Designing a minibinder against a barstar family protein

The target is a barstar family protein from Bacillota.

Target sequence: MNRYVLNGTAFTSREAAYSYMQQIFRWPDYVSHNLDALWDMLQDLHGVEIEINEARAIPEQLGDYGLRLLDVFGDLQREEGYSVHIYW

Starting binder sequence: DEEEEEEKEKIKIFLDFLEGVRKMAESVFNALLKKVKSEEEKKELKEIFNRAMDLFNLFAIKAFLR

Folding the sequences together gives this model.
């Protein structure tokens, strides 16, 4: 099972966040930068382990949108084959 | 930008709450671990604790966003 590590300090803006996730997950550059597209792309991984370190930086830098990003990752915990760990 | 400052303050308070809850829970958990003799049981209990904290974070974020 693939394991991905994200660092919340890289989420400096909405555009930077999606570029960073695109790089980490190796997604094509045509993926839309929105929560629905993020959810779809994460589900297409078909089960992975994701660790988010320094996660408080995400809502500190992106406000409410940062919390919504974390909620998307957290919702994966309900999907079979996914593990998501959020460290503040 | 009064609205942006209010949003930042609310988020800061929420994140401080999450950090505080985790720190208190860890302190209690570590004290309880001292009573456990088996290193294998300690490892299992730590995994359970971390999973519980992950689920707490998810619940708290969802409640905050409502």
């Amino acid at each position: 099972m693939n394991r991905y590590v994200l660092n919340g300090t890289a989420f400096t803006s909405r555009e930077a966040a999606y570029s960073y996730m695109q790089q980490i997950f190796r997604w094509p550059d045509y993926v839309s930068h929105n929560l629905d597209a993020l959810w779809d792309m994460l589900q297409d991984l078909h089960g992975v382990e994701i660790e988010i370190n320094e996660a408080r930086a995400i809502p500190e830098q992106l406000g409410d949108y940062g919390l919504r990003l974390l909620d998307v990752f957290g919702d994966l915990q309900r999907e079979e084959g996914y593990s998501v760990h959020i460290y503040w | 930008d009064e609205e942006e400052e209010e949003e930042k303050e609310k988020i800061k308070i929420f994140l401080d709450f999450l950090e505080g809850v985790r720190k208190m829970a860890e302190s209690v958990f570590n004290a309880l671990l001292k009573k456990v003799k088996s290193e294998e049981e300690k490892k299992e209990l730590k995994e359970i604790f971390n999973r519980a904290m992950d689920l707490f974070n998810l619940f708290a974020i969802k409640a905050f966003l409502r």

All structures and outcomes here are computed predictions of the interface, and none has been measured by experiment.

1. What happens when the starting design, the first template, receives N50Q and D54S in helix 2? The variant outperforms it in silico and becomes the template. Gln50 reaches the target's Tyr87, whereas Asn50 had no lasting partner. Asp54 hydrogen-bonded to target His85; Ser54 instead rests against His85 and Ile86 and bonds to the Ile86 backbone. A closer fit along this strand may outweigh the lost contacts of binder Asn57 and Ile61 with target Trp88, though neither replacement can be credited alone.

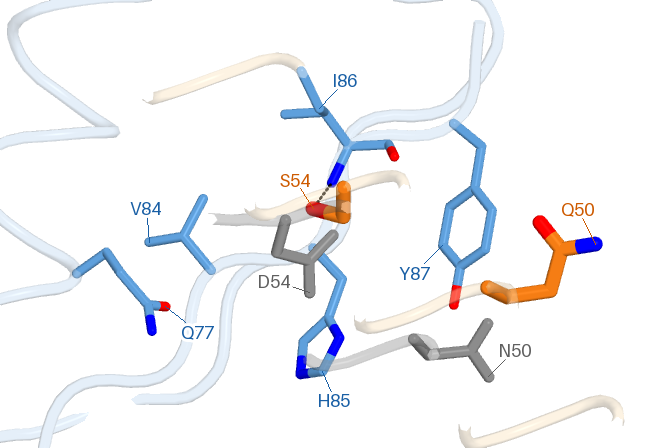
D54S and N50Q beside target Gln77, Val84, His85, Ile86 and Tyr87, with old side chains gray, new ones orange and target residues blue. Each close-up shows one of several predicted models, with close polar atoms joined by dashes; the description keeps to bonds found in a majority of the models.

2. How do S54N and K62R, both in helix 2, fare? The variant ranks far lower, so the template stands. Asn54 only grazes the target strand, and the bond to the Ile86 backbone is gone. Arg62 preserves the lysine's salt bridges to target Asp71 and Asp75 but lies near the like-charged Arg78. The lost bond is a plausible cause, perhaps compounded by repulsion.

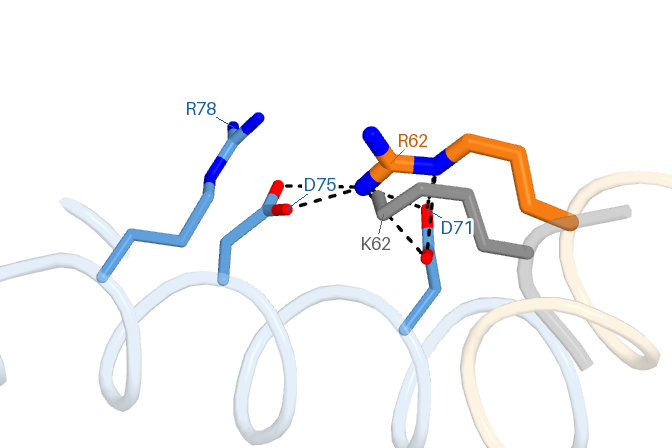
K62R with target Asp71, Asp75 and Arg78.

3. What does L58A do in helix 2? It is predicted to be deleterious and is not kept. Leu58 lies against target Gly74 and Ile86, while alanine hardly reaches the target. Because glycine has no side chain, it leaves room on a helix surface for a partner to fill. Vacating that space probably costs more than a new hydrogen bond from binder Ser54 to target Gln77 returns.

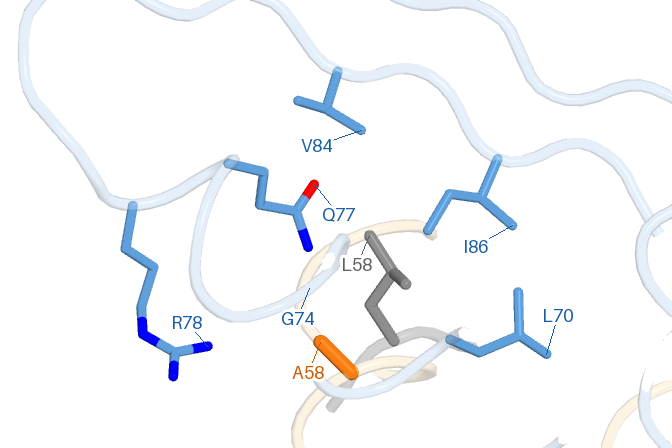
L58A among target Leu70, Gly74, Gln77, Arg78, Val84 and Ile86.

4. What is the effect of K37S in the binder's loop? It is predicted to be neutral, and the template keeps Lys37. Neither lysine nor serine makes sustained contact with the target, so the change in length and charge seems to have little to act on.

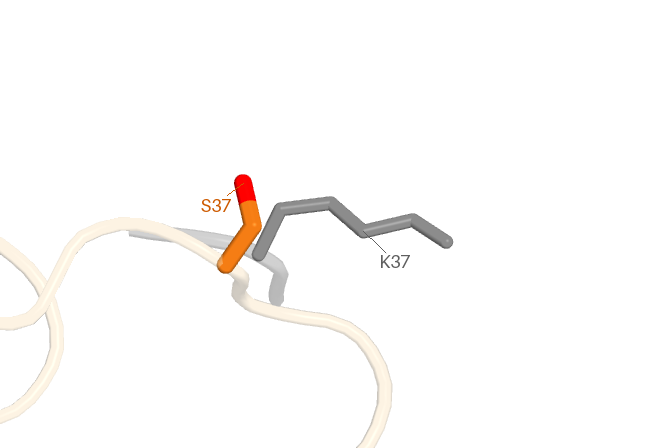
K37S, with no target residue near enough to draw.

5. Where do I11F in helix 1 and R51K in helix 2 leave the design? It underperforms in silico, and both are dropped. Ile11 meets target Gly63, Asp64 and Leu67; phenylalanine exchanges Asp64 for Pro59, while binder Leu15 parts from target Arg56. Lys51 touches target His85 as the arginine did. The rigid ring may fit this patch less well than a branched aliphatic chain, but the lysine could share responsibility.

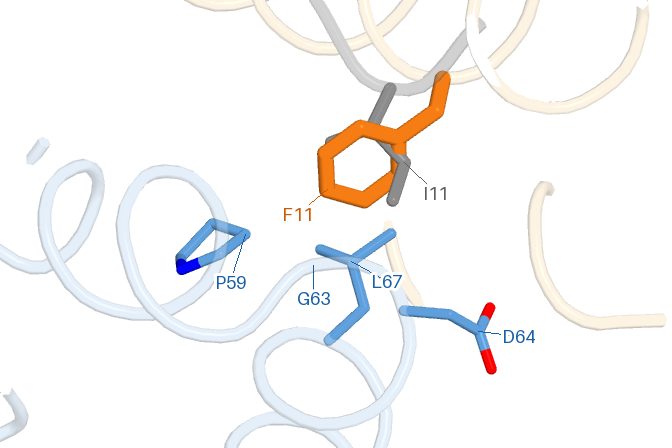
I11F with target Pro59, Gly63, Asp64 and Leu67.

6. What comes of pairing S54D with K62R in helix 2? The variant ranks lower and is set aside. Back at position 54, aspartate only skims the target and lacks serine's bond to the Ile86 backbone. Arg62 again pairs with target Asp71 and Asp75, close to Arg78. The drop is smaller than with S54N and K62R, which suggests that the residue at 54 matters, although the arginine's own effect remains unknown.

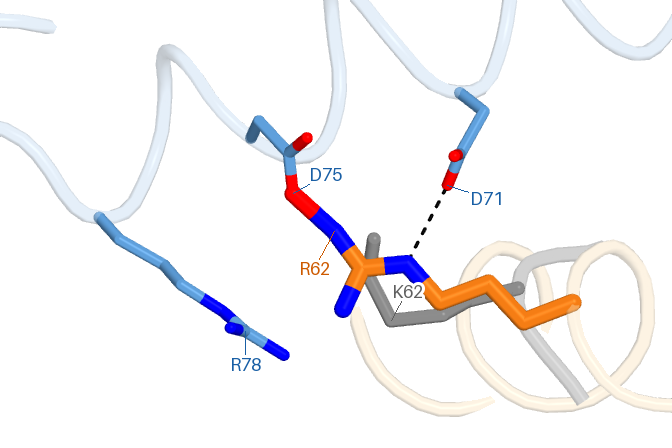
K62R beside target Asp71, Asp75 and Arg78.

7. How does S54T in helix 2 compare with the template? It ranks about level, so Ser54 stays. Threonine reproduces the contacts with target His85 and Ile86, including the backbone hydrogen bond. Serine and threonine both carry a hydroxyl close to the main chain, which appears to suit this strand in a way that asparagine and aspartate do not.

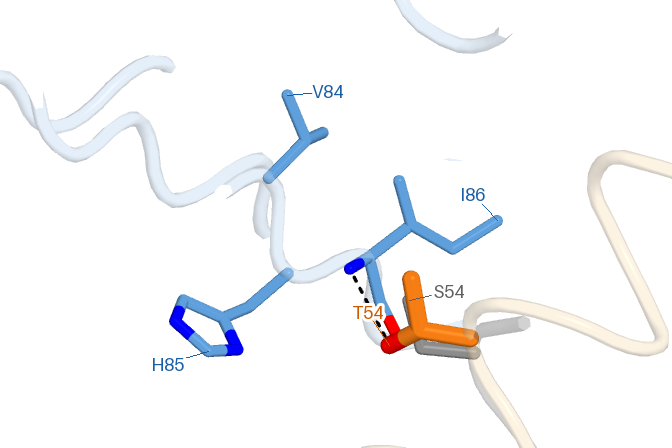
S54T next to target Val84, His85 and Ile86.

8. What follows from N57V in helix 2? It is predicted to be beneficial, and the variant becomes the template. Asn57 touched target Ile86, whereas valine engages Trp88 as well. Binder Arg22 and Ile61 also settle against Trp88, and Gln50 gains a backbone hydrogen bond with target His85. A nonpolar side chain probably suits these hydrophobic neighbors better than an amide, which must give up water to be buried.

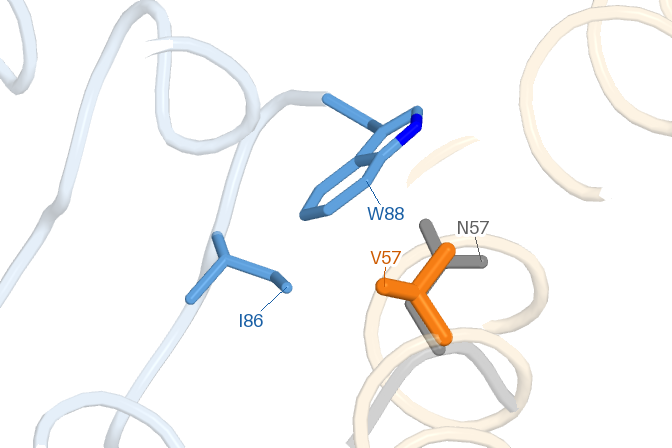
N57V with target Ile86 and Trp88.

9. How does the new template respond to L55E in helix 2? Its rank is essentially unchanged, and Leu55 is retained. The leucine only brushes target Gln77, while glutamate forms a hydrogen bond to it. Polar groups at the rim of an interface can bond just as readily to water, which may be why the added contact brings no clear gain.

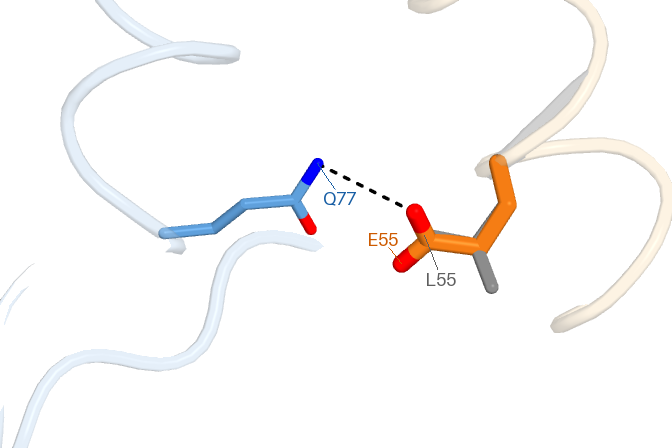
L55E beside target Gln77.

10. What does I48A in helix 2 bring? The variant performs on a par with the template in silico and is not adopted. Neither residue has a steady partner on the target. The contrast with L58A suggests that the cost of shortening a hydrophobic side chain depends on whether it serves the interface.

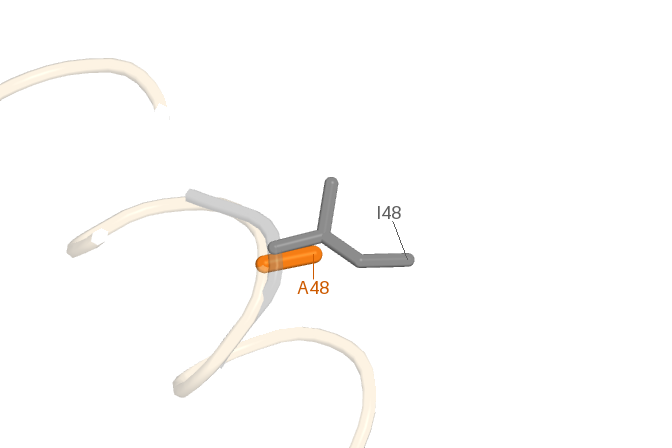
I48A, with no target residue within drawing distance.

11. What results from I11N in helix 1 together with L58R in helix 2? The pair is predicted to be strongly deleterious and is discarded. Asn11 scarcely reaches target Gly63, Asp64 and Leu67, which isoleucine covered. Arg58 hydrogen-bonds to the target's Gly74 backbone and meets Gln77, but it leaves Ile86, as does binder Val57. Both replacements put polar groups where hydrophobic ones sat, and the new bond apparently cannot compensate.

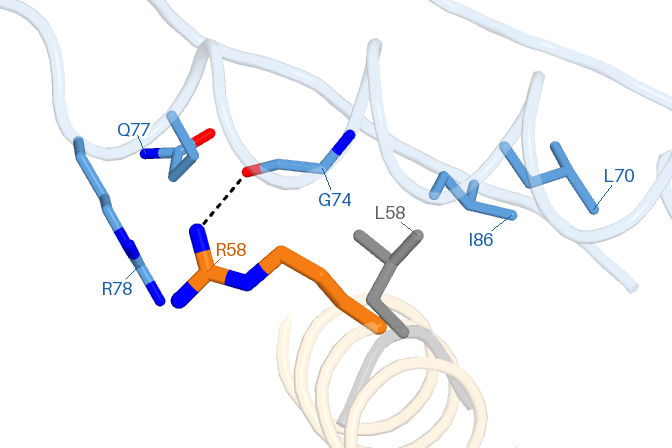
L58R among target Leu70, Gly74, Gln77, Arg78 and Ile86.

12. How do L15D and L18Q in helix 1 perform? The variant underperforms by a wide margin in silico, leaving the template unchanged. Leu15 nestled against target Pro59, Glu60 and Trp88; aspartate instead makes a salt bridge to Arg56 and a hydrogen bond to Trp88. Gln18 still touches that tryptophan, as Leu18 did, but binder Arg22 no longer does. The surface around Trp88 seems to prefer nonpolar cover, even to well-matched polar partners.

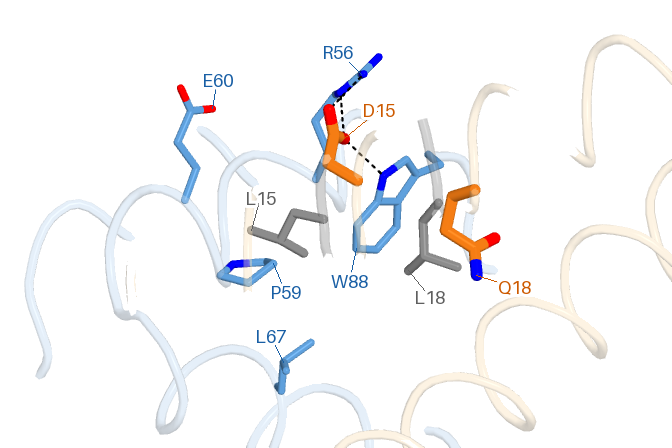
L15D and L18Q with target Arg56, Pro59, Glu60, Leu67 and Trp88.

13. What does the loop replacement K37S do now that the template carries Val57? It is again predicted to be neutral and is left out. Position 37 still has no lasting contact with the target. Binder Ile61 loses touch with target Trp88 in this model, without an evident effect on rank.

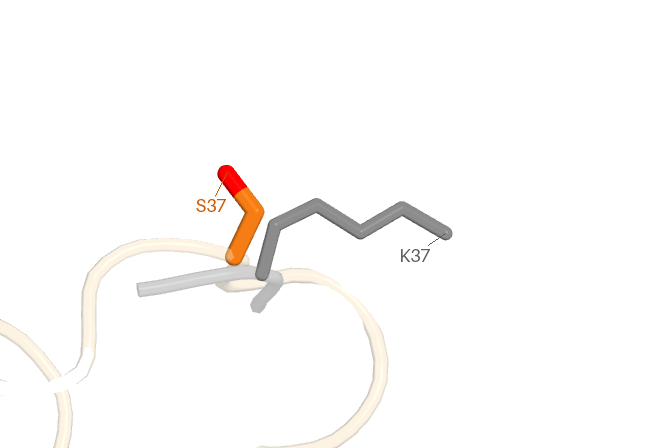
K37S in the binder, with no target residue close enough to show.

14. Where does a variant with F14M in helix 1 and L65E in helix 2 stand? It ranks far below the template and goes no further. Met14 maintains the phenylalanine's contact with target Leu67. Leu65 lay across target Leu67, Arg68 and Asp71; glutamate keeps Leu67 and forms a salt bridge to Arg68, but loses Asp71 and sits near the negative Asp64. Repulsion and reduced nonpolar cover at 65 are likely contributors, though a cost from Met14 cannot be excluded.

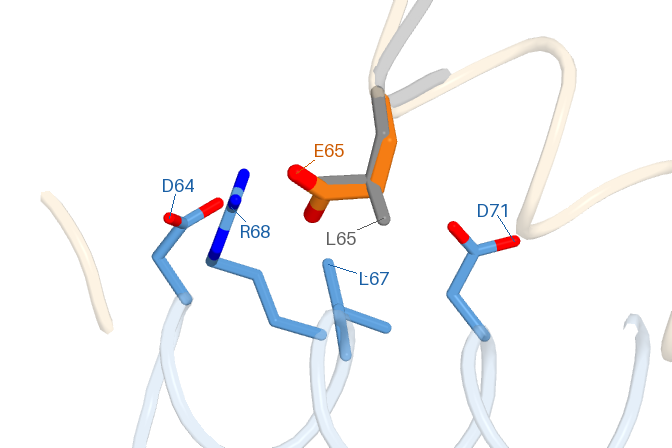
L65E with target Asp64, Leu67, Arg68 and Asp71.

15. What if F14L in helix 1 accompanies M53I, I61L and K62R in helix 2? The combination is predicted to be highly deleterious, and none of it is kept. The binder shifts on the target. Position 14 loses target Leu67, and Leu61 keeps Leu67 and Trp88 but lets go of Leu70. Arg62 bridges to target Asp64 and Asp71, abandoning Asp75 and approaching the positive Arg68. Position 53 has no steady target contact either way. With the whole binder displaced, the loss cannot be traced to one replacement.

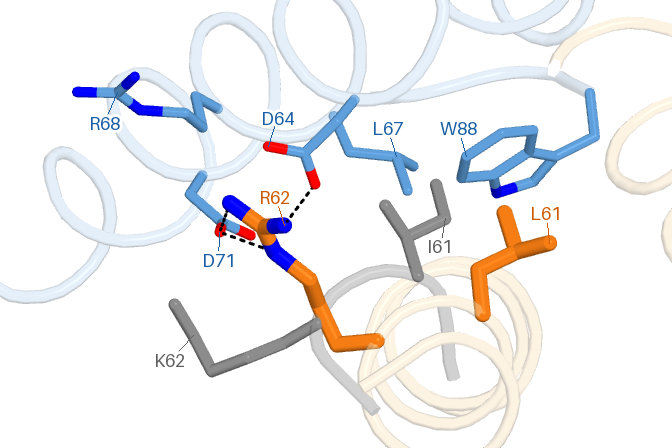
K62R and I61L, with the old binder laid onto the new pose, near target Asp64, Leu67, Arg68, Asp71 and Trp88.

16. What if L55E, V57I and F59S in helix 2 accompany R66Q at the binder's C-terminus? The variant ranks higher and becomes the template. Ile57 lies against target Ile86 and Trp88 just as valine did, Glu55 only grazes Gln77, and positions 59 and 66 have no stable target partner before or after. Isoleucine's extra carbon might fill the site more fully, but the contacts do not explain the gain or single out its source.

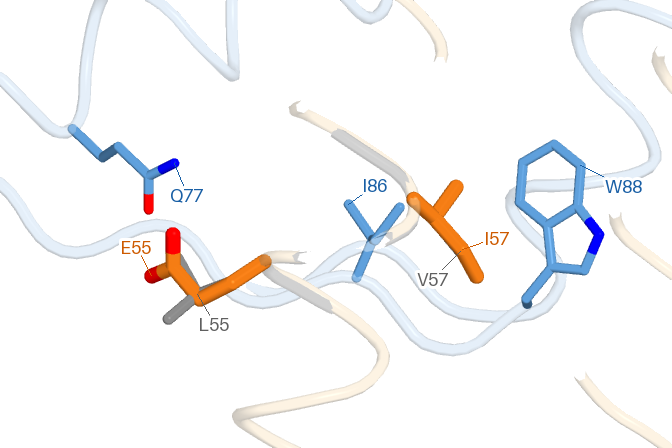
V57I and L55E with target Gln77, Ile86 and Trp88.

17. How do F14L in helix 1 and K42R in helix 2 affect this template? The variant roughly matches it in silico, so neither is carried forward. Here leucine preserves the phenylalanine's contact with target Leu67, and position 42 stays out of the interface. An aromatic ring thus appears dispensable at 14, and F14L alone seems unlikely to account for the fall in variant 15.

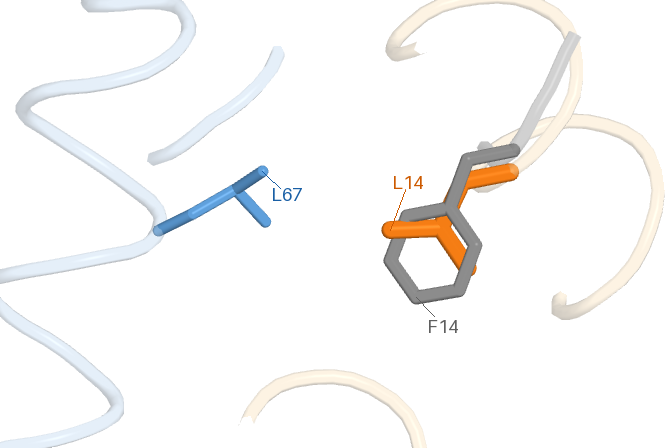
F14L beside target Leu67.

18. What is the outcome of Q50H, E55Y, L58M and L65Y, all in helix 2? The variant greatly underperforms in silico, and the template holds. His50 still meets target Tyr87 but loses the backbone bond with His85, and Tyr55 hardly engages Gln77. Met58 adds target Phe73 and Gln77 to the leucine's contacts. Tyr65 hydrogen-bonds to target Asp64 while giving up Asp71, and binder Ile61 loses target Trp88. Bulkier side chains may disturb the fit despite the added contacts, but their individual effects are unresolved.

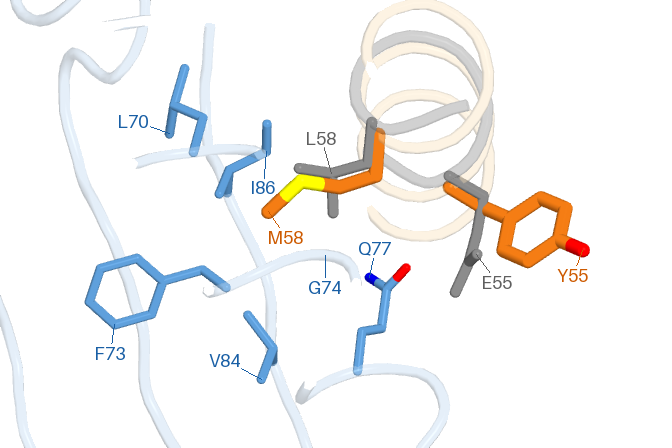
L58M and E55Y among target Leu70, Phe73, Gly74, Gln77, Val84 and Ile86.

The best design overall is variant 16, which ranks far higher than the start and has a confidently predicted interface. Relative to the starting binder, it carries N50Q, D54S, L55E, N57I, F59S and R66Q.

Final binder sequence: DEEEEEEKEKIKIFLDFLEGVRKMAESVFNALLKKVKSEEEKKELKEIFQRAMSEFILSAIKAFLQ

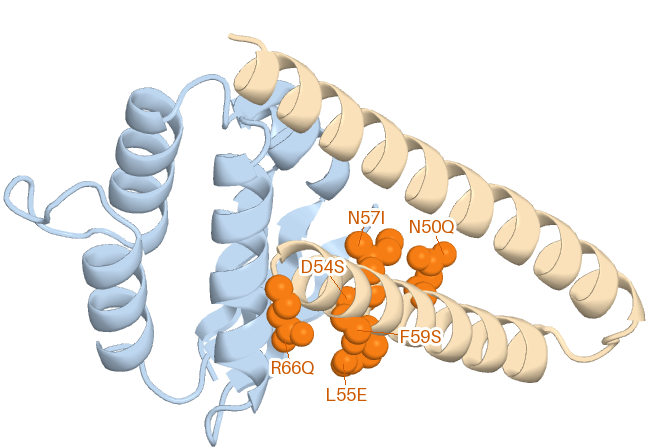
The whole final complex, with the target pale blue, the binder pale orange and side chains that differ from the start as orange spheres.

Against this target, the predictions favor a hydrophobic face shared between the binder's helices. Binder Leu15, Leu18, Ile57 and Ile61 surround target Trp88, joined by Arg22, and position 57 prefers valine or isoleucine to asparagine. Binder Ile11, Phe14, Ile61, Phe64 and Leu65 cover target Leu67, with leucine apparently acceptable at 14. Position 58 calls for a nonpolar side chain long enough to span target Gly74 and Ile86.

Around that face, the favored designs place a small hydroxyl residue, serine or threonine, at 54 to bond to the target's Ile86 backbone, and Gln50 alongside target His85 and Tyr87. They retain salt bridges from binder Glu19 to target Arg56 and from binder Lys62 to target Asp71 and Asp75. Binder positions 37, 42 and 48 appear tolerant of the replacements tried.

The predictions disfavor shortening Leu58 to alanine. On the less direct evidence of combined replacements, they also argue against polar or charged residues at binder positions 11, 15, 18, 58 and 65, aromatic rings at 11 and 65, asparagine or aspartate at 54, and arginine at 62. They favor keeping hydrophobic cover intact over trading it for a new hydrogen bond or salt bridge.